Mutations in a minibinder against a Halomonadaceae kinase-domain protein

The binder covers a surface of strands, helices and loops on a pyridoxamine kinase/phosphomethylpyrimidine kinase domain-containing protein from Halomonadaceae. The surface mixes small and nonpolar residues with a few charged ones. All structures and effects on binding described here are computed, and none is measured in a laboratory.

Target sequence: MRQPLPPVVLVLAGHDPTGGAGLVADSEAIAACGGWAVTIPTALTVQNCHNVTRVIPVDPTVMRQMAEVLSEMQVAAIKIGLLADEATLRAAEQIIRRFPGVPVVADPVFGRAELSYPHPRYVNYLLIVYYHLWIS

Starting binder sequence: GERRRDRRRELRFAFAFALSHAAAAVLMFLAARFAGRRVDERELERRGMRFLERRLRFQFPGISDRDIDAALRVFERKFDRSSRPARRAFRR

Here is the predicted structure of the unmutated complex.
Amino acid sequence: MRQPLPPVVLVLAGHDPTGGAGLVADSEAIAACGGWAVTIPTALTVQNCHNVTRVIPVDPTVMRQMAEVLSEMQVAAIKIGLLADEATLRAAEQIIRRFPGVPVVADPVFGRAELSYPHPRYVNYLLIVYYHLWIS
Amino acid sequence: GERRRDRRRELRFAFAFALSHAAAAVLMFLAARFAGRRVDERELERRGMRFLERRLRFQFPGISDRDIDAALRVFERKFDRSSRPARRAFRR
């Protein structure tokens, strides 16, 4: 008898080439916990464990196109990681709205002194979205 | 000195790593409940903690067992704090 399909978790995050954070780390952690990750990259980064030297935002049109590909999937939760700029923040917001009622967890980068969030003023917006969905 | 500063920096990175992994476990708890499935919360926590320990040893080769235990406690606290509100939200 086949096992039931795992719950699908949508990850919106940056790519960390080391696999220590971002899309790959999130996907592996979700898989370890019995889930299936689907991903929309928000940024490409040039980084290691100590330094981030470059953050290249992904084209928000491409982000939305990826979300359209995933629109028929039964997404059961959404994880928000690094958002590279205002445009990718707005695209992520639009994408979240395509999955009404789905719980959203934001993972803000407050405690990573070596990894700077390029647009820190948008962190407060993510926390508000997180708290709204979390407490609802 | 420099060794103490390096350890403090590494430990903060390890704690951030632990918080990110706890978020993945919370995501799975939420995803299972949203999909109408029973979820064994203790099994999720155990899976997440085992995976986190493996990743900490790989990512930080010189990390001490004491620092791993501290990071696992960070994971545990975050998971417990996050799963309680989610449980209440789905009771309605």

The 92-residue binder has three helices. Its first lies across target Val9, Lys79 and Val105, its second meets target Glu28, Ala32 and Cys33, and its third reaches target Trp134. Each round mutates the baseline, the best design so far, and is compared with it.

Round 1 flags L27Y/R47S/F51L for a possible large loss of predicted affinity. In the baseline, binder Leu27 rests against target Val9, Lys79 and Val105, while binder Arg47 and Phe51 cover the target helix around Ala32. The variant cannot be placed reliably, so the loss cannot be traced to one mutation.

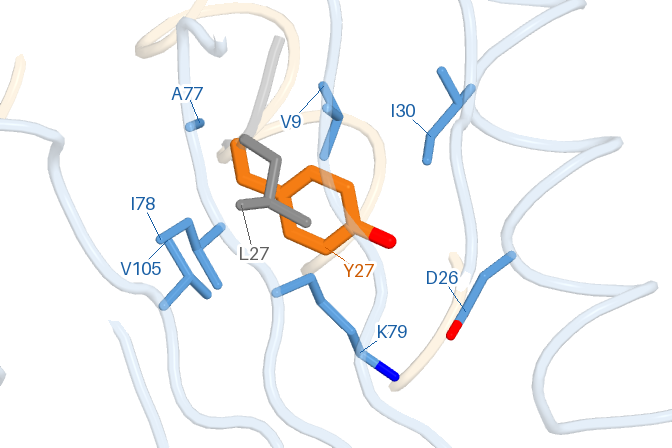
L27Y near target Val9, Lys79 and Val105, with the old side chain gray, the new one orange and target residues blue. Here and below, any dashes link polar atoms that lie close in one sampled model; the description keeps to bonds found in a majority of the models.

In round 2, the S20Y/L27E/R47F variant's predicted affinity probably sinks far below the baseline. The mutations remove the serine that hydrogen-bonds to target Asp107, put a charge beside target Val9 and replace the arginine over target Cys33. Any of these could be costly, and the binding mode is too uncertain to say which.

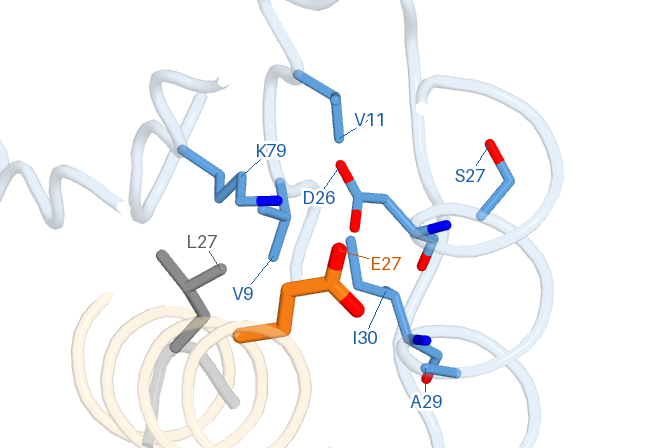
L27E, laid onto the earlier design's pose, near target Val9, Asp26 and Lys79.

Computed affinity following L30F/Q59K/A86R in round 3 turns out about unchanged. Binder Phe30 keeps the leucine's contact with target Pro103, but positions 30 and 86 both lose target Trp134. Binder Lys59, like the glutamine, only grazes the target. New contacts elsewhere, including binder Phe60 with target Cys49, may offset the losses. The baseline stays.

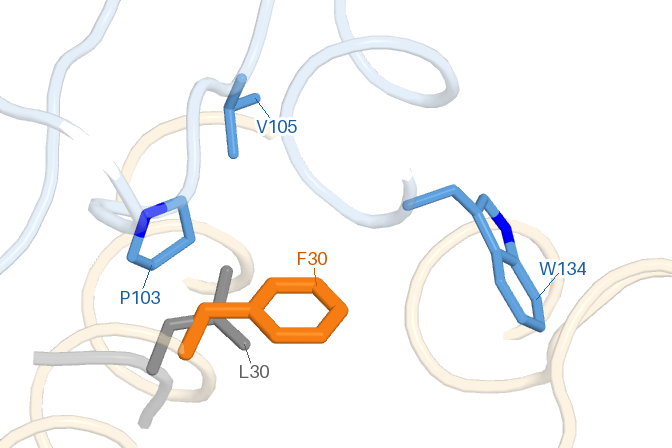
L30F near target Pro103, Val105 and Trp134.

Round 4 flags A32G as a possible no-op for predicted affinity. This first-helix position only brushes target Pro7 with either residue, so its methyl group seems to contribute little. The alanine stays.

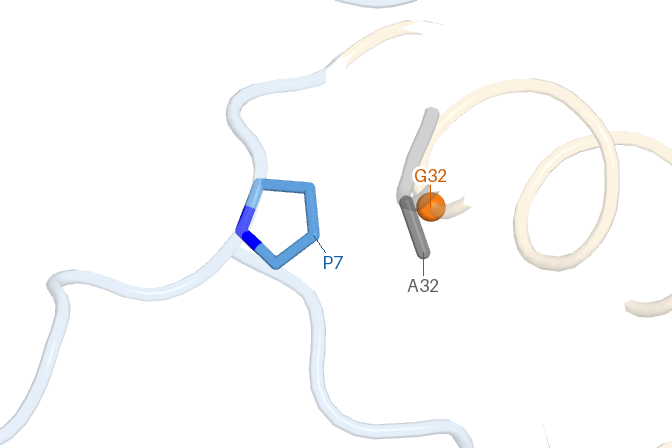
A32G near target Pro7.

In round 5, the A23T variant's predicted affinity probably rises above the baseline. The alanine on the first helix hardly reaches target Val105, whereas threonine sits against both Val105 and Lys79. Its short, branched side chain appears to fill spare room over the target's strands. A23T is carried forward.

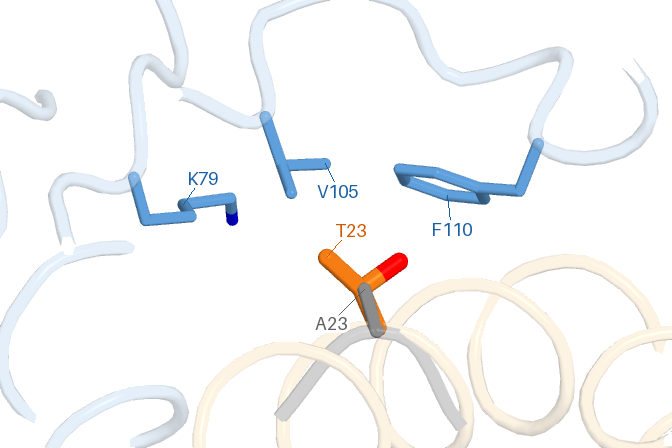
A23T near target Lys79, Val105 and Phe110.

Modelled affinity following F34L in round 6 turns out far lower. Binder Phe34, late in the first helix, spans target Ala76, Gly101, Val102 and Pro103. With leucine, no dependable arrangement of the complex emerges, which suggests that this patch needs the ring's broad, flat face.

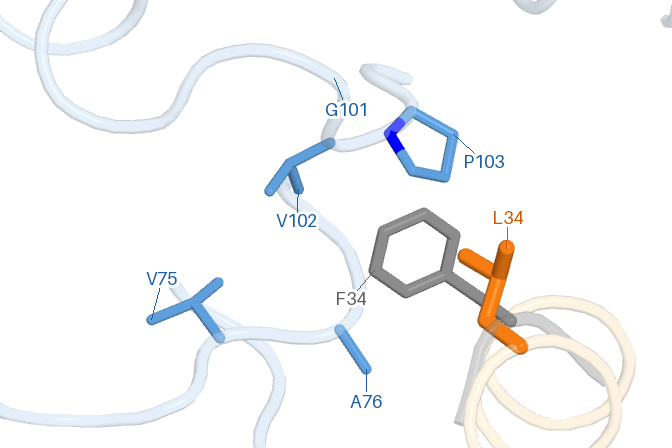
F34L near target Ala76, Gly101, Val102 and Pro103.

Round 7 flags K78I as a possible no-op for predicted affinity. Neither residue at this third-helix position holds a lasting contact with the target. The binder shifts without evident benefit, and the lysine stays.

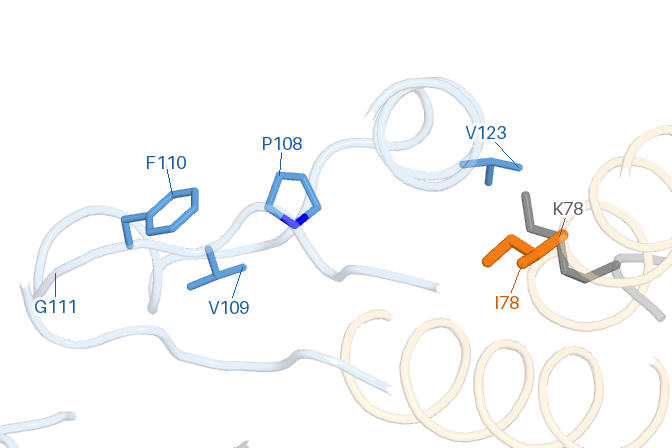
K78I near target Pro108, Val109 and Phe110.

In round 8, the A31E variant's predicted affinity probably sinks below the baseline. Binder Ala31, on the first helix, touches target Ala76, and glutamate extends to target Pro7 and Ala77 as well. Neighboring contacts rearrange, however: binder Leu27 loses target Val9, and binder Phe34 loses target Ala76. The longer side chain may crowd this nonpolar spot.

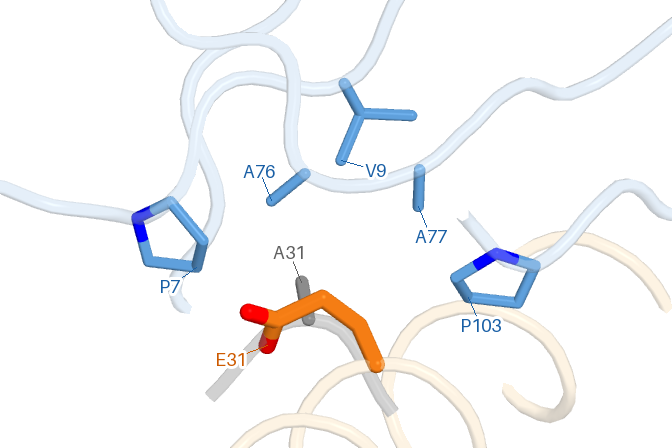
A31E near target Pro7, Ala76 and Ala77.

Computed affinity following F17Y/V26T/L27P in round 9 turns out far lower. In the baseline, binder Phe17 lies against target Gly20, Val26 has no stable partner, and Leu27 covers the target's strands. The variant's position is unresolved. Proline could disrupt the first helix, though its effect is not isolated.

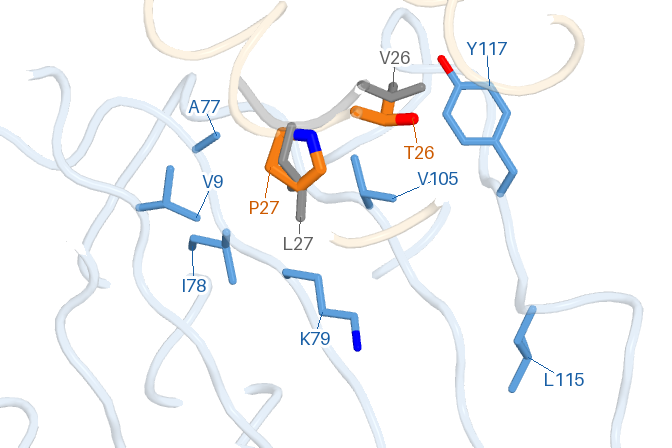
L27P and V26T near target Val9, Lys79, Val105 and Leu115.

Round 10 flags R55W for a possible loss of predicted affinity. From the second helix, binder Arg55 forms a salt bridge with target Glu28 and a hydrogen bond to the backbone of target Gly19. Tryptophan offers only a hydrogen bond to Glu28, and binder Phe13 also loses target His50. The site seems to prefer a flexible, positively charged donor.

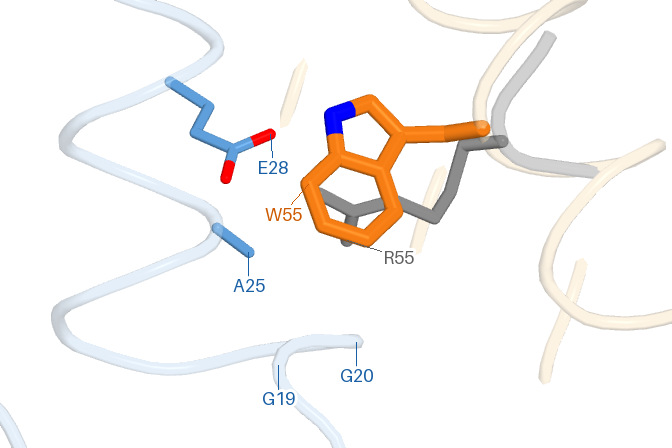
R55W near target Gly19, Gly20, Ala25 and Glu28.

In round 11, the L27Y variant's predicted affinity probably falls far below the baseline. Tyrosine keeps the leucine's contacts with target Val9, Lys79 and Val105 and adds a hydrogen bond to the Val105 backbone, while binder Thr23 loses target Lys79. These contacts do not explain so large a drop, although the ring may be too bulky. The same mutation could account for round 1.

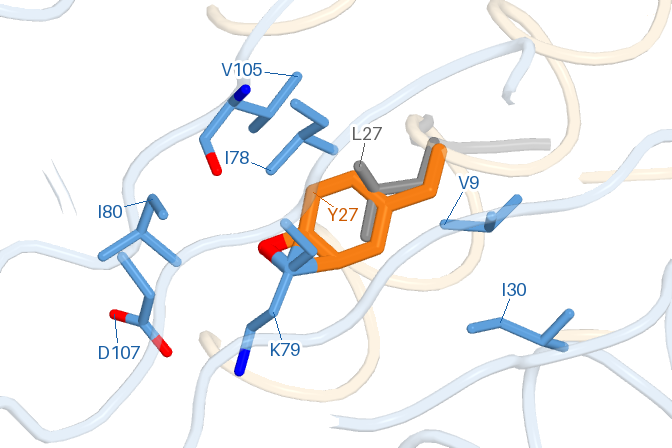
L27Y near target Val9, Lys79 and Val105.

Modelled affinity following L30M/R47Y/S82N in round 12 turns out far lower. In the baseline, binder Leu30 touches target Pro103, Arg47 touches target Cys33, and Ser82 has no consistent contact. The variant has no trustworthy placement. Every variant replacing binder Arg47 so far fares badly, but each carries other mutations too.

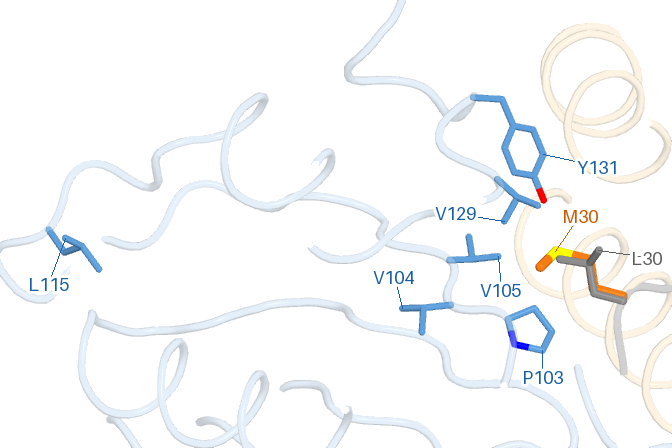
L30M near target Pro103, Val104 and Val105.

Round 13 flags S20T/A25Y/F34V for a possible large loss of predicted affinity. Binder Thr20, like the serine here, only skims the target, and Tyr25 reaches target Ala29 and Cys33 more fully than alanine. Binder Val34 keeps target Ala76 and Pro103 but gives up Gly101 and Val102. The binder shifts, and its Met28 loses target Pro7 and Gly34. The missing ring is a plausible cause given round 6, though the other mutations may contribute.

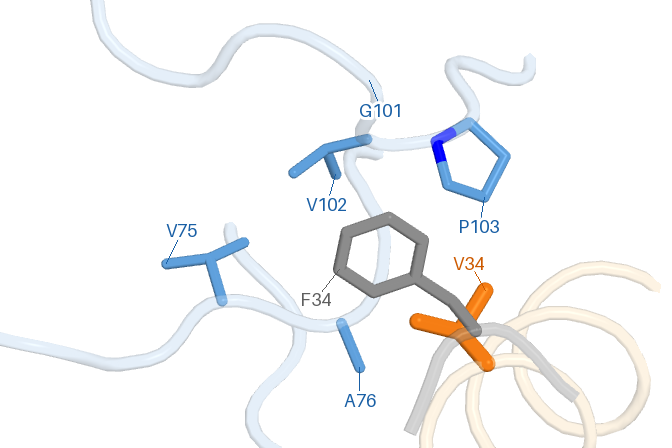
F34V near target Ala76, Gly101, Val102 and Pro103.

In round 14, the L27T variant's predicted affinity probably rises above the baseline. Threonine keeps target Val9 and Lys79 but, in this model, not Val105. Binder Ala24 moves from target Ala29 to Lys79, and binder Glu10 and Lys78 gain target His50 and Pro108, respectively. A smaller side chain may let the first helix seat better. L27T joins A23T in the baseline.

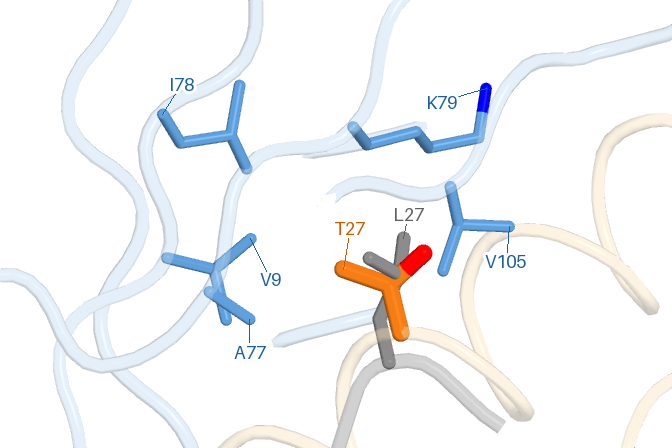
L27T near target Val9, Ala77, Lys79 and Val105.

Computed affinity following T27F in round 15 turns out far lower. Phenylalanine replaces the threonine against target Val9 and Lys79, and the binder no longer docks convincingly. With round 11, this points to ring size, more than the tyrosine hydroxyl, as the problem.

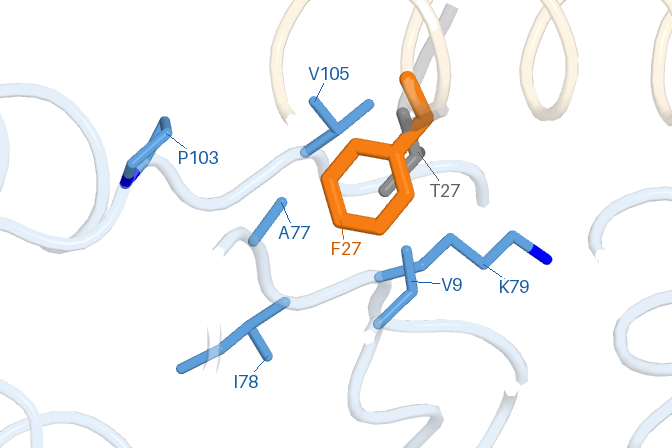
T27F near target Val9, Lys79 and Val105.

Round 16 flags A31L for a possible large loss of predicted affinity. Like glutamate, leucine adds target Pro7 and Ala77 to the alanine's contact with Ala76. Binder Phe34 loses target Ala76 and Val102, and binder Ala24 loses target Lys79. Since charged and nonpolar replacements both fare poorly, size is the likely constraint.

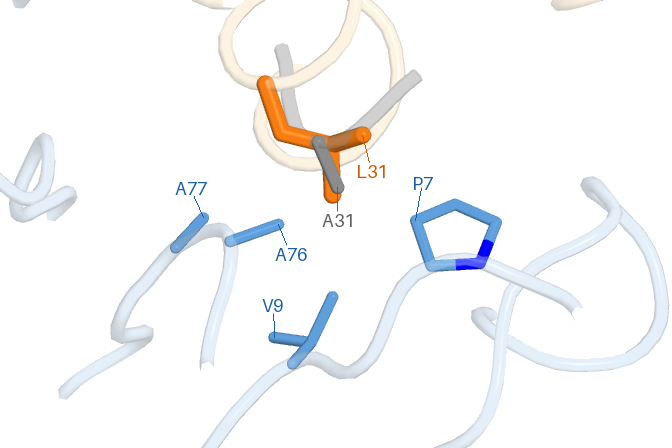
A31L near target Pro7, Ala76 and Ala77.

In round 17, the S20D variant's predicted affinity probably stays level with the baseline. Binder Ser20, on the first helix, hydrogen-bonds here to target Asp26 and Asp107. Aspartate instead forms a salt bridge with target Lys79 and touches target Phe110, but lies close to the like-charged Asp26. Attraction and repulsion may cancel, and the serine stays.

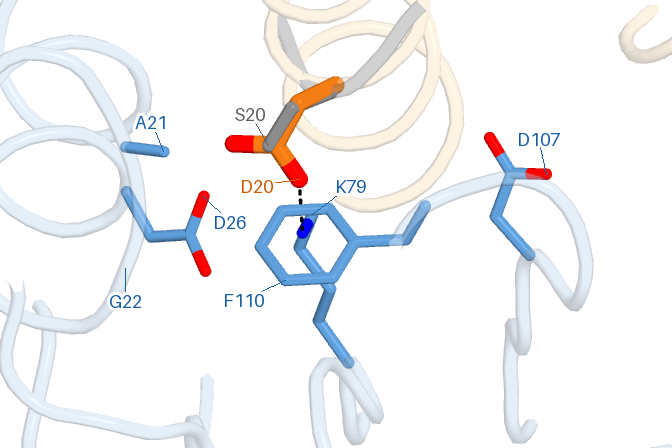
S20D near target Asp26, Lys79, Asp107 and Phe110.

Modelled affinity following L30A/F51L/Q59L in round 18 turns out higher. Binder Ala30 still meets target Pro103, and Leu59 keeps the glutamine's contact with target Cys49. Binder Leu51 retains target Glu28 and Ala29 but releases Ala32, whose backbone now accepts a hydrogen bond from binder Arg47. That arginine also gains target Cys33, and binder Phe17 gains target Cys49. Smaller side chains may allow a closer fit, but no single mutation can be credited. All three are carried forward.

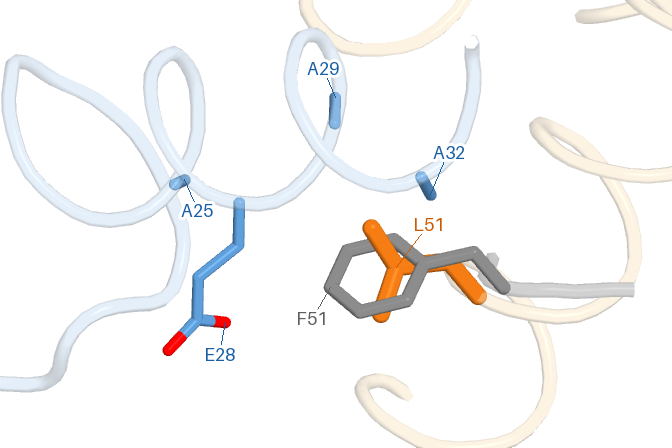
F51L near target Glu28, Ala29 and Ala32.

Round 19 flags S20N as a possible no-op for predicted affinity. Asparagine trades the serine's hydrogen bond to target Asp107 for bonds to target Asp26 and Lys79, and touches target Ala21. Binder Thr27 loses target Ala77. The exchange appears even, and the serine stays.

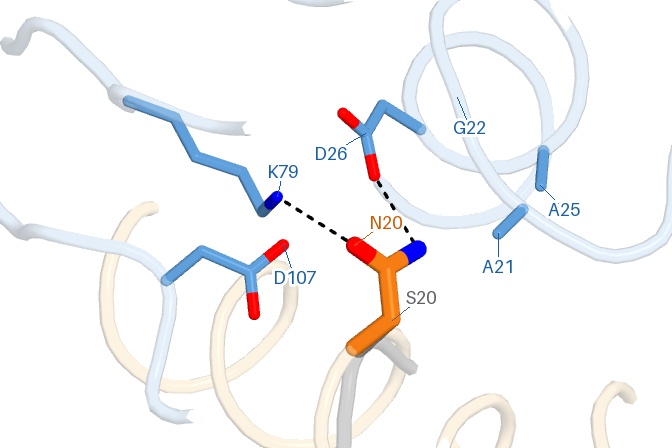
S20N near target Ala21, Asp26, Lys79 and Asp107.

The best design is the round 18 variant, carrying A23T/L27T/L30A/F51L/Q59L. It is predicted to bind far better than the starting design, with a confidently modelled interface.

Final binder sequence: GERRRDRRRELRFAFAFALSHATAAVTMFAAARFAGRRVDERELERRGMRLLERRLRFLFPGISDRDIDAALRVFERKFDRSSRPARRAFRR

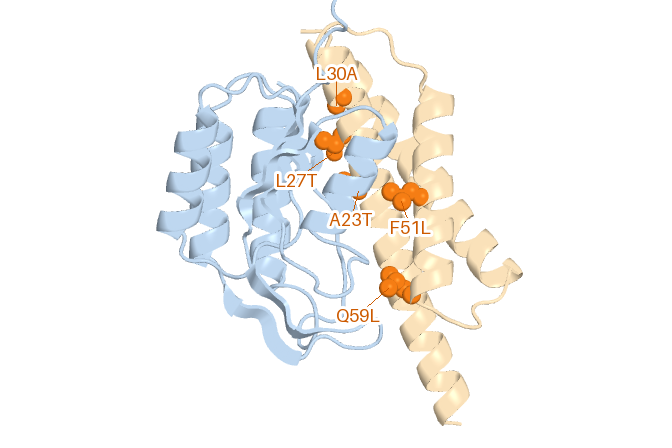
The final complex, with the target pale blue, the binder pale orange and side chains that differ from the start as orange spheres.

Against this target, the predictions favor compact side chains where the first helix crosses the strands: threonine at binder positions 23 and 27, over target Lys79 and Val105, and alanine at 31, against target Ala76. They favor a broad ring at binder position 34, covering target Gly101 to Pro103, and arginine at 55, pairing with target Glu28. Binder position 20 accepts serine, aspartate or asparagine among the charges of target Asp26, Lys79 and Asp107.

Binder Ala30, Leu51 and Leu59 are supported only as a set, and the case for Arg47, beside target Ala32, is indirect. Binder Phe13 and Phe17 cover the target loop around Cys49 but are not tested individually. The predictions argue against aromatic rings at binder position 27, larger residues at 31, and giving up the ring at 34 or the charge at 55, even when a replacement makes new contacts of its own.